A lysine, the next-to-last residue of the target, stands out at this site, offering a binder a positive charge, a long carbon stem and a backbone that can hydrogen-bond. The target is a 4Fe-4S ferredoxin iron-sulfur binding domain protein, and the binder is an antibody Fv. Every structure and outcome here is a computer prediction, and none has been tested in the laboratory.

Target sequence: MSHVVIDKDKCKACYLCISECPKKLLKISSETNSLGNHTVVFEDPDNECLGCAMCALRCPDLAITEVYKG

Starting design: VH: EVQLVESGGGVVQPGGSLRLSCAASGFTFDDYGMHWVRQAPGKGLEWVSVISFSSYYIYYADSVKGRFSISRDDSKNSLYLQMNSLRTEDTALYYCAKEEDPGPDGRINLSLAMGVWGQGTTVTVSS VL: QSVLTQPPSASGTPGQRVTISCSGSSSNIGRYGVNWYQQLPGTAPKLLIYSNNKRPSGVPDRFSGSKSGTSASLAISGLQSEDEADYYCAALDSSLGTVFGGGTKLTVL

Structure prediction before any mutation:
Amino acid sequence: MSHVVIDKDKCKACYLCISECPKKLLKISSETNSLGNHTVVFEDPDNECLGCAMCALRCPDLAITEVYKG
Amino acid sequence: EVQLVESGGGVVQPGGSLRLSCAASGFTFDDYGMHWVRQAPGKGLEWVSVISFSSYYIYYADSVKGRFSISRDDSKNSLYLQMNSLRTEDTALYYCAKEEDPGPDGRINLSLAMGVWGQGTTVTVSS
Amino acid sequence: QSVLTQPPSASGTPGQRVTISCSGSSSNIGRYGVNWYQQLPGTAPKLLIYSNNKRPSGVPDRFSGSKSGTSASLAISGLQSEDEADYYCAALDSSLGTVFGGGTKLTVL
């Protein structure tokens, strides 16, 4: 199954990746990371991720560290 | 078994237009991003454009923005480059290229390497 | 001027090791890594190395790549006469799309 892996401690909460996802699978979490930021989380209950990597390529902090296309 | 065959090159005058095609086979075309890269005679490689799978992402080199248009037809396994307002500097061999396969676990390489290339089609822009 | 800088030429004798450098920036090699392409005379480019140091199937292990910061290196050990070709580094750039180096013509003496 297509999905992404987020290193929450690299996320600086710029949220640019949210607008890049054509399926809107990235959300703002209520949790904070070690830097005090509300991180981005990947939520895909219906398996809609395309594996397109647009979110990872957009992230200036490289917080989306892996993209899997299944 | 993966094959890319470019066509549509030719000789045109400056200001003219050409449409290049790339016929793909041996892989699931709609799963991959596709690129155009050109090489002027005796010169190096110059990336021209990319279109992602399902056309979610299209990007162009500055040298061709506003003049060239990349598109794909996944039902025909075909990639296209519409070239308008051609200049003598556009004279080159034009390759199409397929993005490299994911790793065995499905992990995509974010370097966006071009794993398979066609043999190219020649475009000559001269008066 | 190419966005990625390569020496225009390199040379070696059969059996020796040759390295080809590629200098980029934090917006390209430093961020997305580097790929390397070989172009034999009269042929299409062929992917040699992707993601800094990974070889596609069919590429001999005498070809290797490395990255340090914003710079990269291709190494060819056990140099053979059929390695005489042009070599290009390439990288995704955050603003420019894919960028190529100017190419290095390798001569096997």

Numbering runs sequentially along each chain, without an antibody numbering scheme. Binder residues are marked heavy or light, and unmarked residues belong to the target. Each variant is built on, and compared with, the best design so far, called the reference.

## Variant 1

Heavy Y56 in CDR-H2 rests on the target's P22 and L50, while light Y32 in CDR-L1 lies against L57 and hydrogen-bonds to its backbone. What do heavy Y56E and light Y32N do?

Result: Predicted affinity is lower, and the starting design remains the reference. No reliable pose emerges. Both edits put smaller, polar side chains against nonpolar partners, which may cost packing, but their effects cannot be separated.

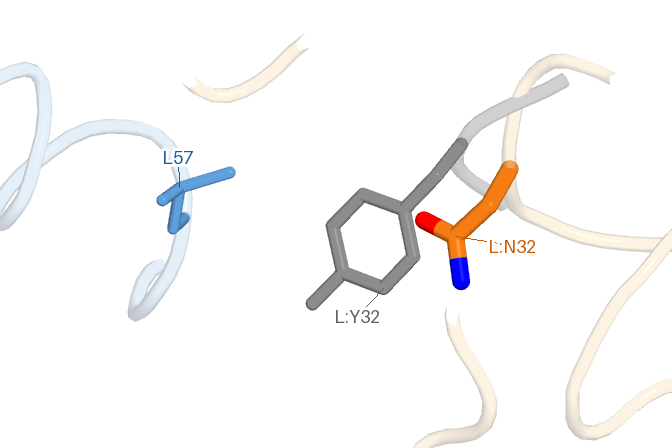
Light Y32N near target L57, overlaid on the reference pose, with the old side chain gray, the new one orange and the target blue. Throughout, dashed lines are the polar contacts of just the one model drawn; some don't hold up in repeat predictions, and the text doesn't count them.

## Variant 2

Heavy D31 in CDR-H1 sits against K69, the lysine near the target's end. How does heavy D31L fare?

Result: This edit lowers predicted affinity and is dropped. The leucine's placement is uncertain, but losing a negative charge beside the lysine is a plausible cost.

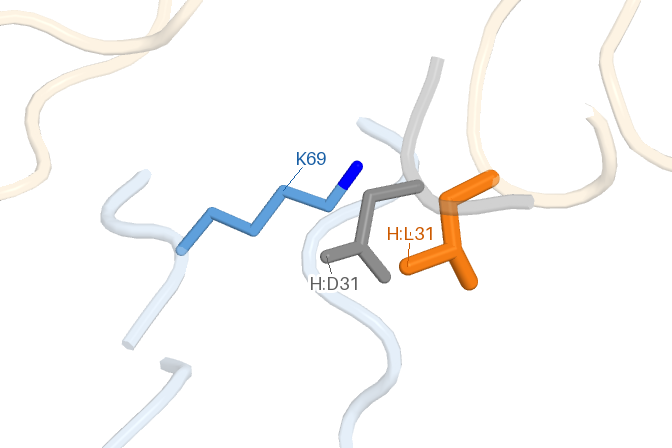
Heavy D31L beside target K69.

## Variant 3

In CDR-H2, heavy F53 covers L50, G51 and C52, and heavy Y56 touches P22 and L50. What follows from heavy F53W with heavy Y56L?

Result: The reference stays, as the pair has lower predicted affinity. With no dependable pose, the cause is open: tryptophan may crowd the target loop, or leucine may fail to replace the tyrosine ring.

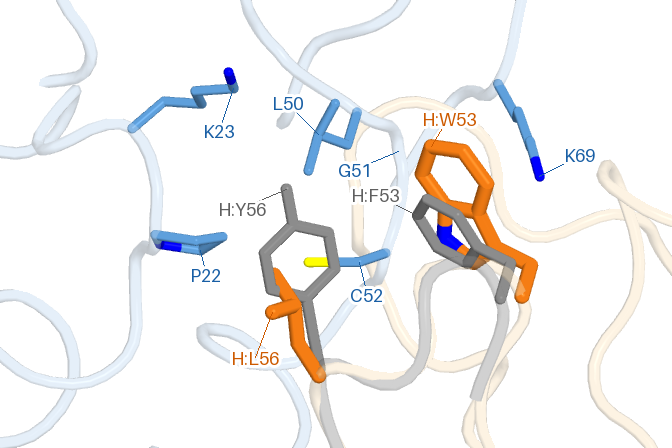
Heavy F53W and heavy Y56L, overlaid on the reference pose, near target P22, L50, G51 and C52.

## Variant 4

Heavy G106 in CDR-H3 forms a backbone-to-backbone hydrogen bond with K69, and light Y32 holds L57 by packing and a hydrogen bond. What happens with heavy G106P and light Y32L?

Result: Predicted affinity falls, and neither edit is kept. The new contacts are uncertain. Proline lacks a backbone NH and leucine lacks a hydroxyl, so either could remove a hydrogen bond.

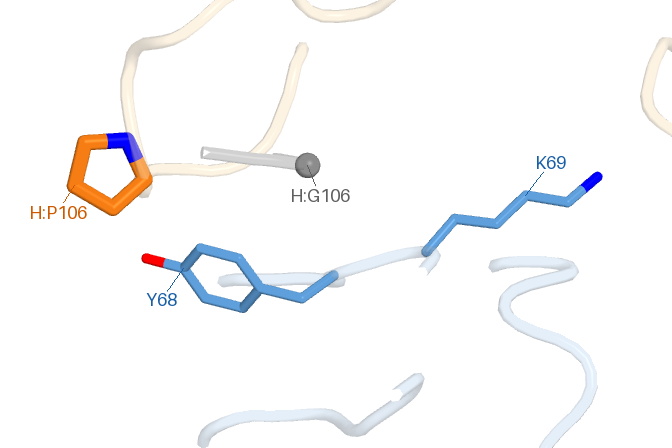
Heavy G106P, overlaid on the reference pose, beside target Y68 and K69.

## Variant 5

Heavy G106 pairs with the backbone of K69. Heavy I108 pairs with that of V67 and packs against both residues. What is the effect of heavy G106Y and heavy I108H?

Result: The variant is set aside with lower predicted affinity. It cannot be placed reliably, though adding rings here might disturb the pairing of CDR-H3 with the target's last strand.

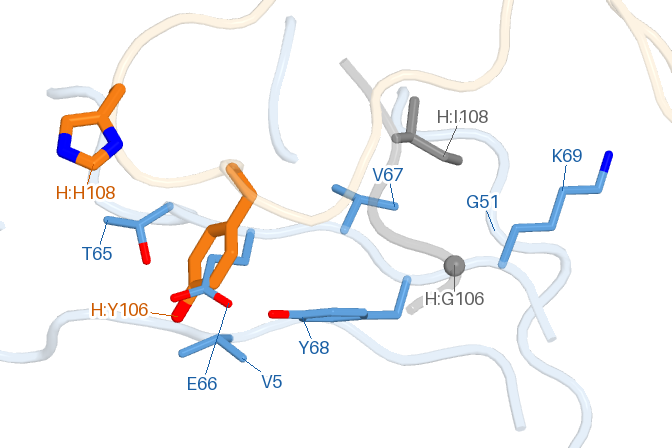
Heavy G106Y and heavy I108H, overlaid on the reference pose, along target T65 to K69.

## Variant 6

Heavy Y57 in CDR-H2 leans on M54, and light L92 in CDR-L3 only grazes L57. How do heavy Y57R and light L92W compare with the reference?

Result: They give lower predicted affinity and are discarded. The pose is unresolved. A charge beside methionine or extra bulk beside L57 could be responsible.

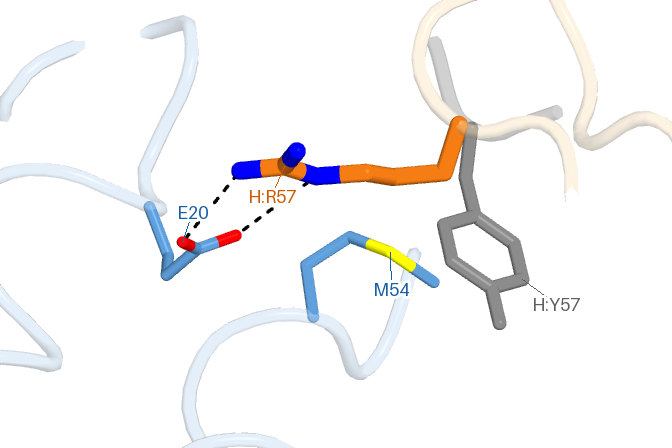
Heavy Y57R near target E20 and M54.

## Variant 7

Heavy Y57 contacts M54, and heavy G106 bonds to the K69 backbone. What if they trade residue types, through heavy Y57G and heavy G106Y?

Result: Predicted affinity is lower, so the reference holds. No trustworthy pose shows why. Glycine may leave M54 uncovered, while tyrosine may restrict a CDR-H3 turn that suits glycine.

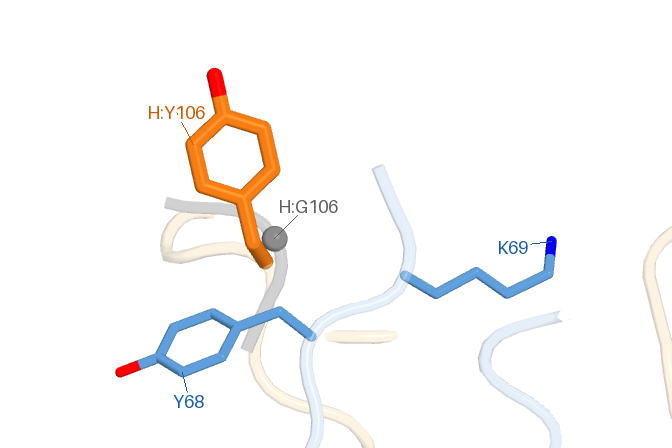
Heavy G106Y beside target Y68 and K69.

## Variant 8

Heavy L112 in CDR-H3 brushes L57. Light R31 in CDR-L1 lies on P60 and hydrogen-bonds to the backbone of C59. What comes of heavy L112N and light R31K?

Result: Lower predicted affinity rules the pair out, and its contacts remain unclear. Lysine keeps the charge but may not reproduce arginine's hydrogen bonding, and asparagine may be a poor neighbor for L57.

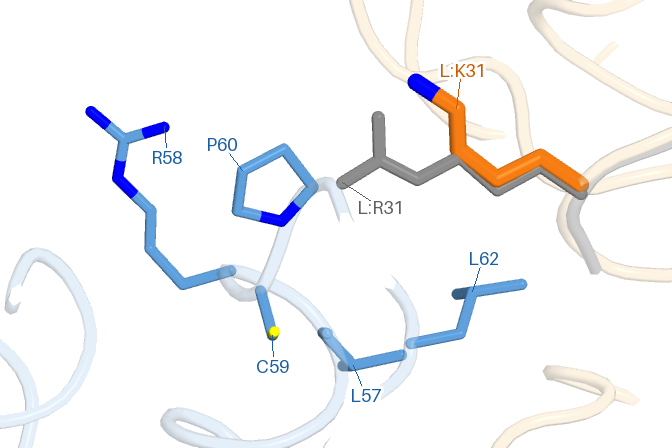
Light R31K, overlaid on the reference pose, near target C59, P60 and L62.

## Variant 9

Heavy I108 bonds to the V67 backbone and packs against V67 and K69, whereas light G97 in CDR-L3 has no lasting target contact. What do heavy I108V and light G97D change?

Result: Predicted affinity is higher, and both edits enter the reference. Heavy V108 keeps the bond and the packing with V67 but leaves K69, and light D97 makes no steady contact. Elsewhere, heavy Y59 gains a hydrogen bond to R58, heavy L110 reaches V67, and heavy L112 settles on L57. The smaller valine may let CDR-H3 seat more closely, although neither edit is tested alone.

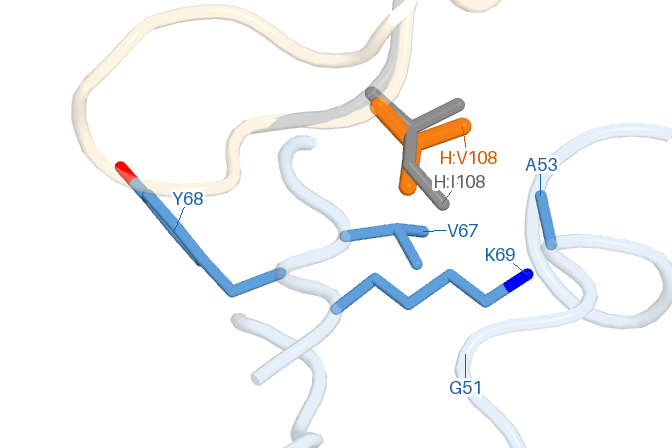
Heavy I108V among target G51, A53, V67 and K69.

## Variant 10

Heavy Y57 now hydrogen-bonds to the E20 backbone and touches C52 and M54, while heavy V108 pairs with and packs against V67. How do heavy Y57L and heavy V108Y fare?

Result: Predicted affinity is far lower, and the reference is unchanged. No reliable pose is found. Leucine cannot make the side-chain bond to E20, and tyrosine may be too large for the space beside V67.

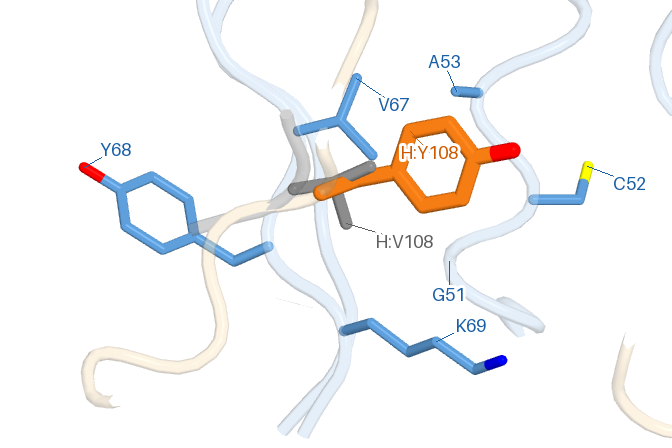
Heavy V108Y near target G51, A53 and V67.

## Variant 11

Heavy Y57 spans the E20 backbone, C52 and M54. What does heavy Y57N do by itself?

Result: In this reference it lowers predicted affinity and is not kept. Heavy N57 touches only M54. The bond from heavy Y59 to R58 also disappears, as does the contact of light L96 with M54. The shorter side chain seems unable to reach E20 in this setting.

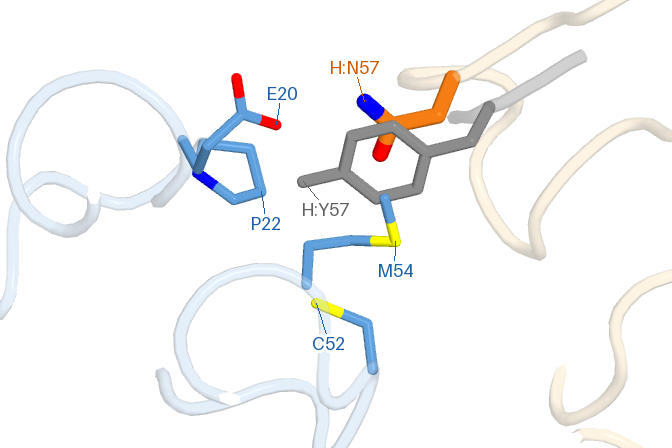
Heavy Y57N with target E20, P22, C52 and M54.

## Variant 12

Heavy R107 lies across E66 and Y68, next to where heavy V108 pairs with V67. What happens with heavy R107P and heavy V108Y?

Result: Predicted affinity drops sharply, and both edits are left behind. The contacts cannot be read with confidence. Proline may give up the packing along the strand, and tyrosine may again cause crowding.

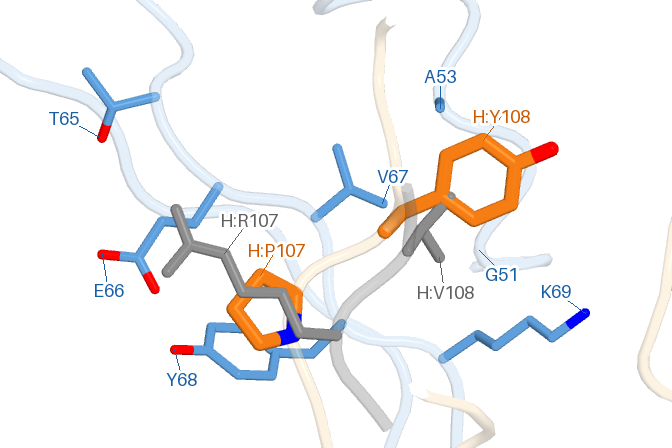
Heavy R107P and heavy V108Y along target T65 to K69.

## Variant 13

Heavy F53 touches L50, C52 and K69 in the current reference, and light S94 in CDR-L3 just skims R58. What is the effect of heavy F53L and light S94T?

Result: With higher predicted affinity, this variant becomes the reference. Heavy L53 keeps L50 and C52 but releases K69, and light T94 still only skims R58. Heavy V108 picks up K69, light L92 takes over from light L96 on L57, and heavy Y57 loses C52. A compact nonpolar residue may fit the L50 loop more easily, but the threonine could also contribute.

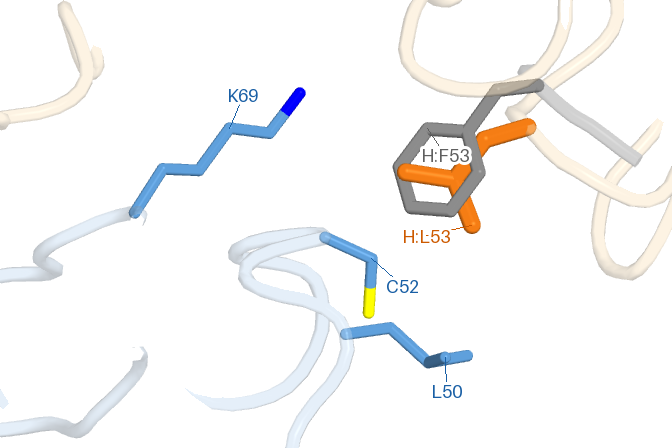
Heavy F53L beside target L50, C52 and K69.

## Variant 14

Heavy V108 bonds to V67 and packs against V67 and K69. Light R31 bonds to the backbones of C59 and P60 and rests on P60 and L62. What follows from heavy V108L and light R31Y?

Result: The pair is rejected for much lower predicted affinity, with no dependable pose. Tyrosine probably cannot copy arginine's hydrogen bonds, and leucine lacks the branching next to the backbone that suits valine to a strand. Either could matter.

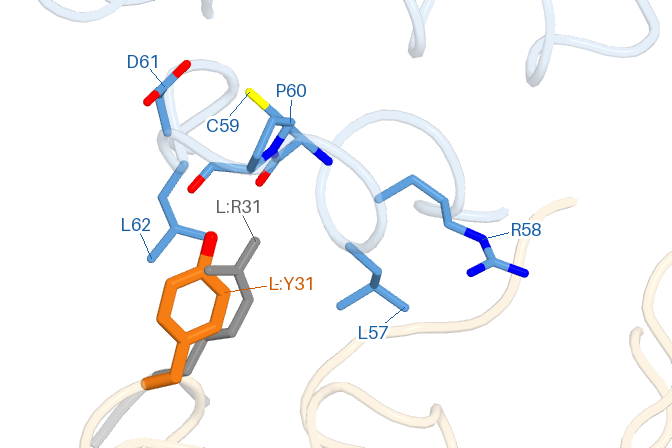
Light R31Y, overlaid on the reference pose, near target C59, P60 and L62.

## Variant 15

Heavy Y57 bonds to the E20 backbone and now packs against P22 and M54. What does heavy Y57N do with heavy L53 and light T94 in place?

Result: This time predicted affinity is higher, and the edit is carried forward. Heavy N57 hydrogen-bonds to both the backbone and the side chain of E20 while keeping M54. Heavy S52 also meets M54, and heavy Y56 leaves L50 to lie against E20 and bond to the S19 backbone.

Only heavy F53L and light S94T distinguish this design from variant 11. The nearby leucine may let CDR-H2 shift so that asparagine reaches E20. An edit's value can depend on the rest of the sequence.

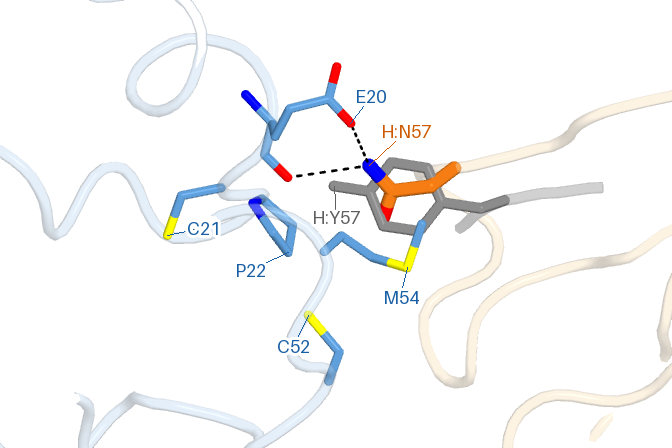
Heavy Y57N among target E20, C21, P22 and M54.

## Variant 16

Heavy G103 in CDR-H3 makes no stable target contact, while heavy V108 bonds to V67 and touches V67 and K69. How do heavy G103D and heavy V108Y compare?

Result: Predicted affinity is far lower, so the reference stands. Heavy Y108 keeps the backbone bond and packs against A53 and V67, heavy D103 finds no steady partner, and heavy D31 gains contact with K69. These contacts do not explain the loss. Every variant containing heavy V108Y shows a large predicted drop, which suggests strain from its bulk, though none isolates it.

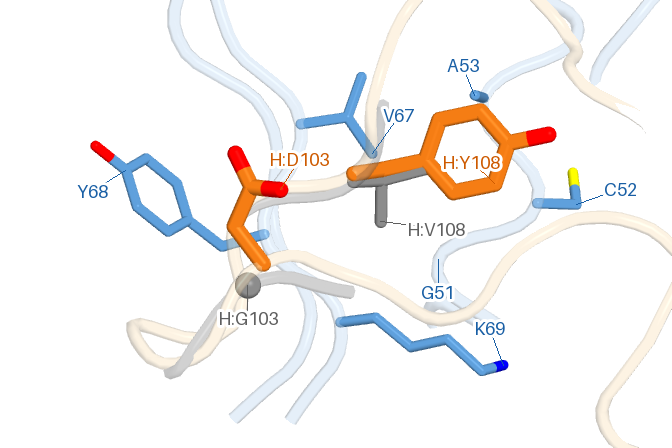
Heavy V108Y and heavy G103D, with target A53, V67 and K69.

## Variant 17

Neither heavy E100 nor heavy G103, both in CDR-H3, touches the target consistently. What do heavy E100L and heavy G103A do?

Result: Predicted affinity rises, and both edits join the reference. Neither new residue makes a steady target contact, so the interface offers no explanation. An effect on the loop's own shape or stiffness is possible.

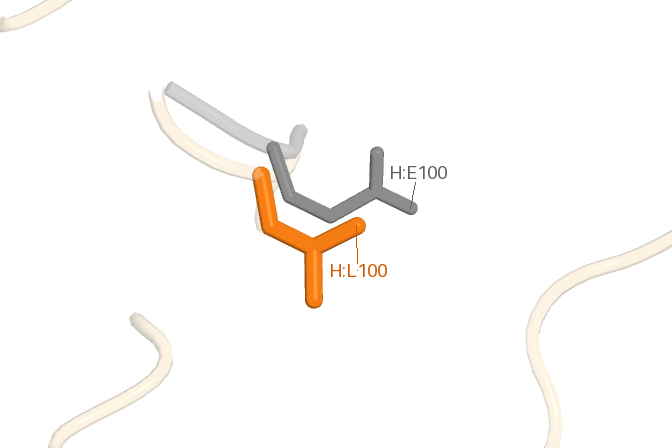
Heavy E100L, with no target residue close enough to be drawn.

## Variant 18

Heavy L112 lies against L57. What happens when heavy L112V shortens it?

Result: Predicted affinity is about the same, and the reference keeps its leucine. Valine still touches L57, while heavy D31 exchanges a backbone hydrogen bond to K69 for a salt bridge. Either nonpolar side chain appears adequate here.

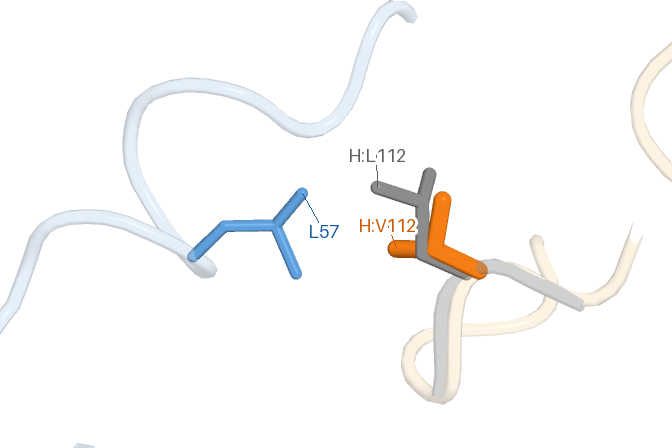
Heavy L112V beside target L57.

## The final design

The best design is variant 17, which carries heavy F53L, Y57N, E100L, G103A and I108V, together with light S94T and G97D. Its predicted affinity is far higher than that of the starting design, and its interface is modelled with confidence.

Final sequence: VH: EVQLVESGGGVVQPGGSLRLSCAASGFTFDDYGMHWVRQAPGKGLEWVSVISLSSYNIYYADSVKGRFSISRDDSKNSLYLQMNSLRTEDTALYYCAKELDPAPDGRVNLSLAMGVWGQGTTVTVSS VL: QSVLTQPPSASGTPGQRVTISCSGSSSNIGRYGVNWYQQLPGTAPKLLIYSNNKRPSGVPDRFSGSKSGTSASLAISGLQSEDEADYYCAALDTSLDTVFGGGTKLTVL

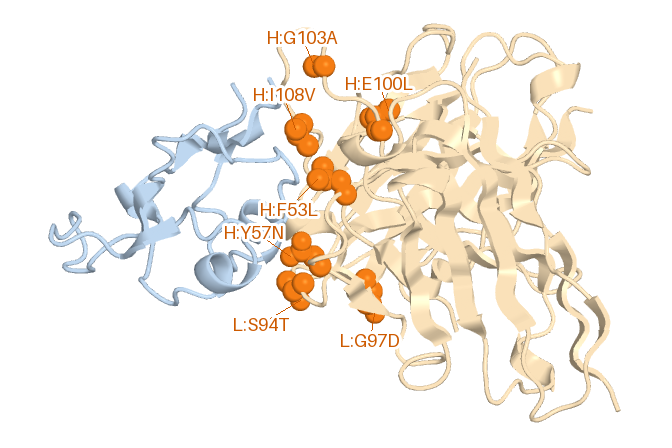
The whole final complex, with the target pale blue, the binder pale orange and the side chains that differ from the start as orange spheres.

## What this target wants

Along the target's last strand, the predictions favor backbone pairing, from heavy G106 to K69 and from heavy V108 to V67, with heavy R107 lying on Y68. Glycine and a small branched residue appear to suit this stretch, and heavy D31 supplies an acidic neighbor for K69.

Around L57 they favor nonpolar cover from heavy L110, heavy L112, light L92 and light L96, with valine also tolerated at heavy 112. Light Y32 and light R31 combine packing with hydrogen bonds to the backbones of L57 and P60, respectively.

In CDR-H2 they favor a compact nonpolar side chain at heavy 53, against L50 and C52, followed by residues that both pack and hydrogen-bond. Heavy Y56 lies along S19 to P22, heavy N57 joins E20 and M54, and heavy Y59 bonds to E20 and R58 while touching M54. The asparagine is favored only in the design that already has heavy L53 and light T94.

The predictions argue against bulk at heavy 108, especially tyrosine, against leucine at heavy 31, and against the replacements tried for heavy Y56, heavy G106, light R31 and light Y32. Apart from heavy D31L, these cautions rest on paired edits, so each is tentative for its own position.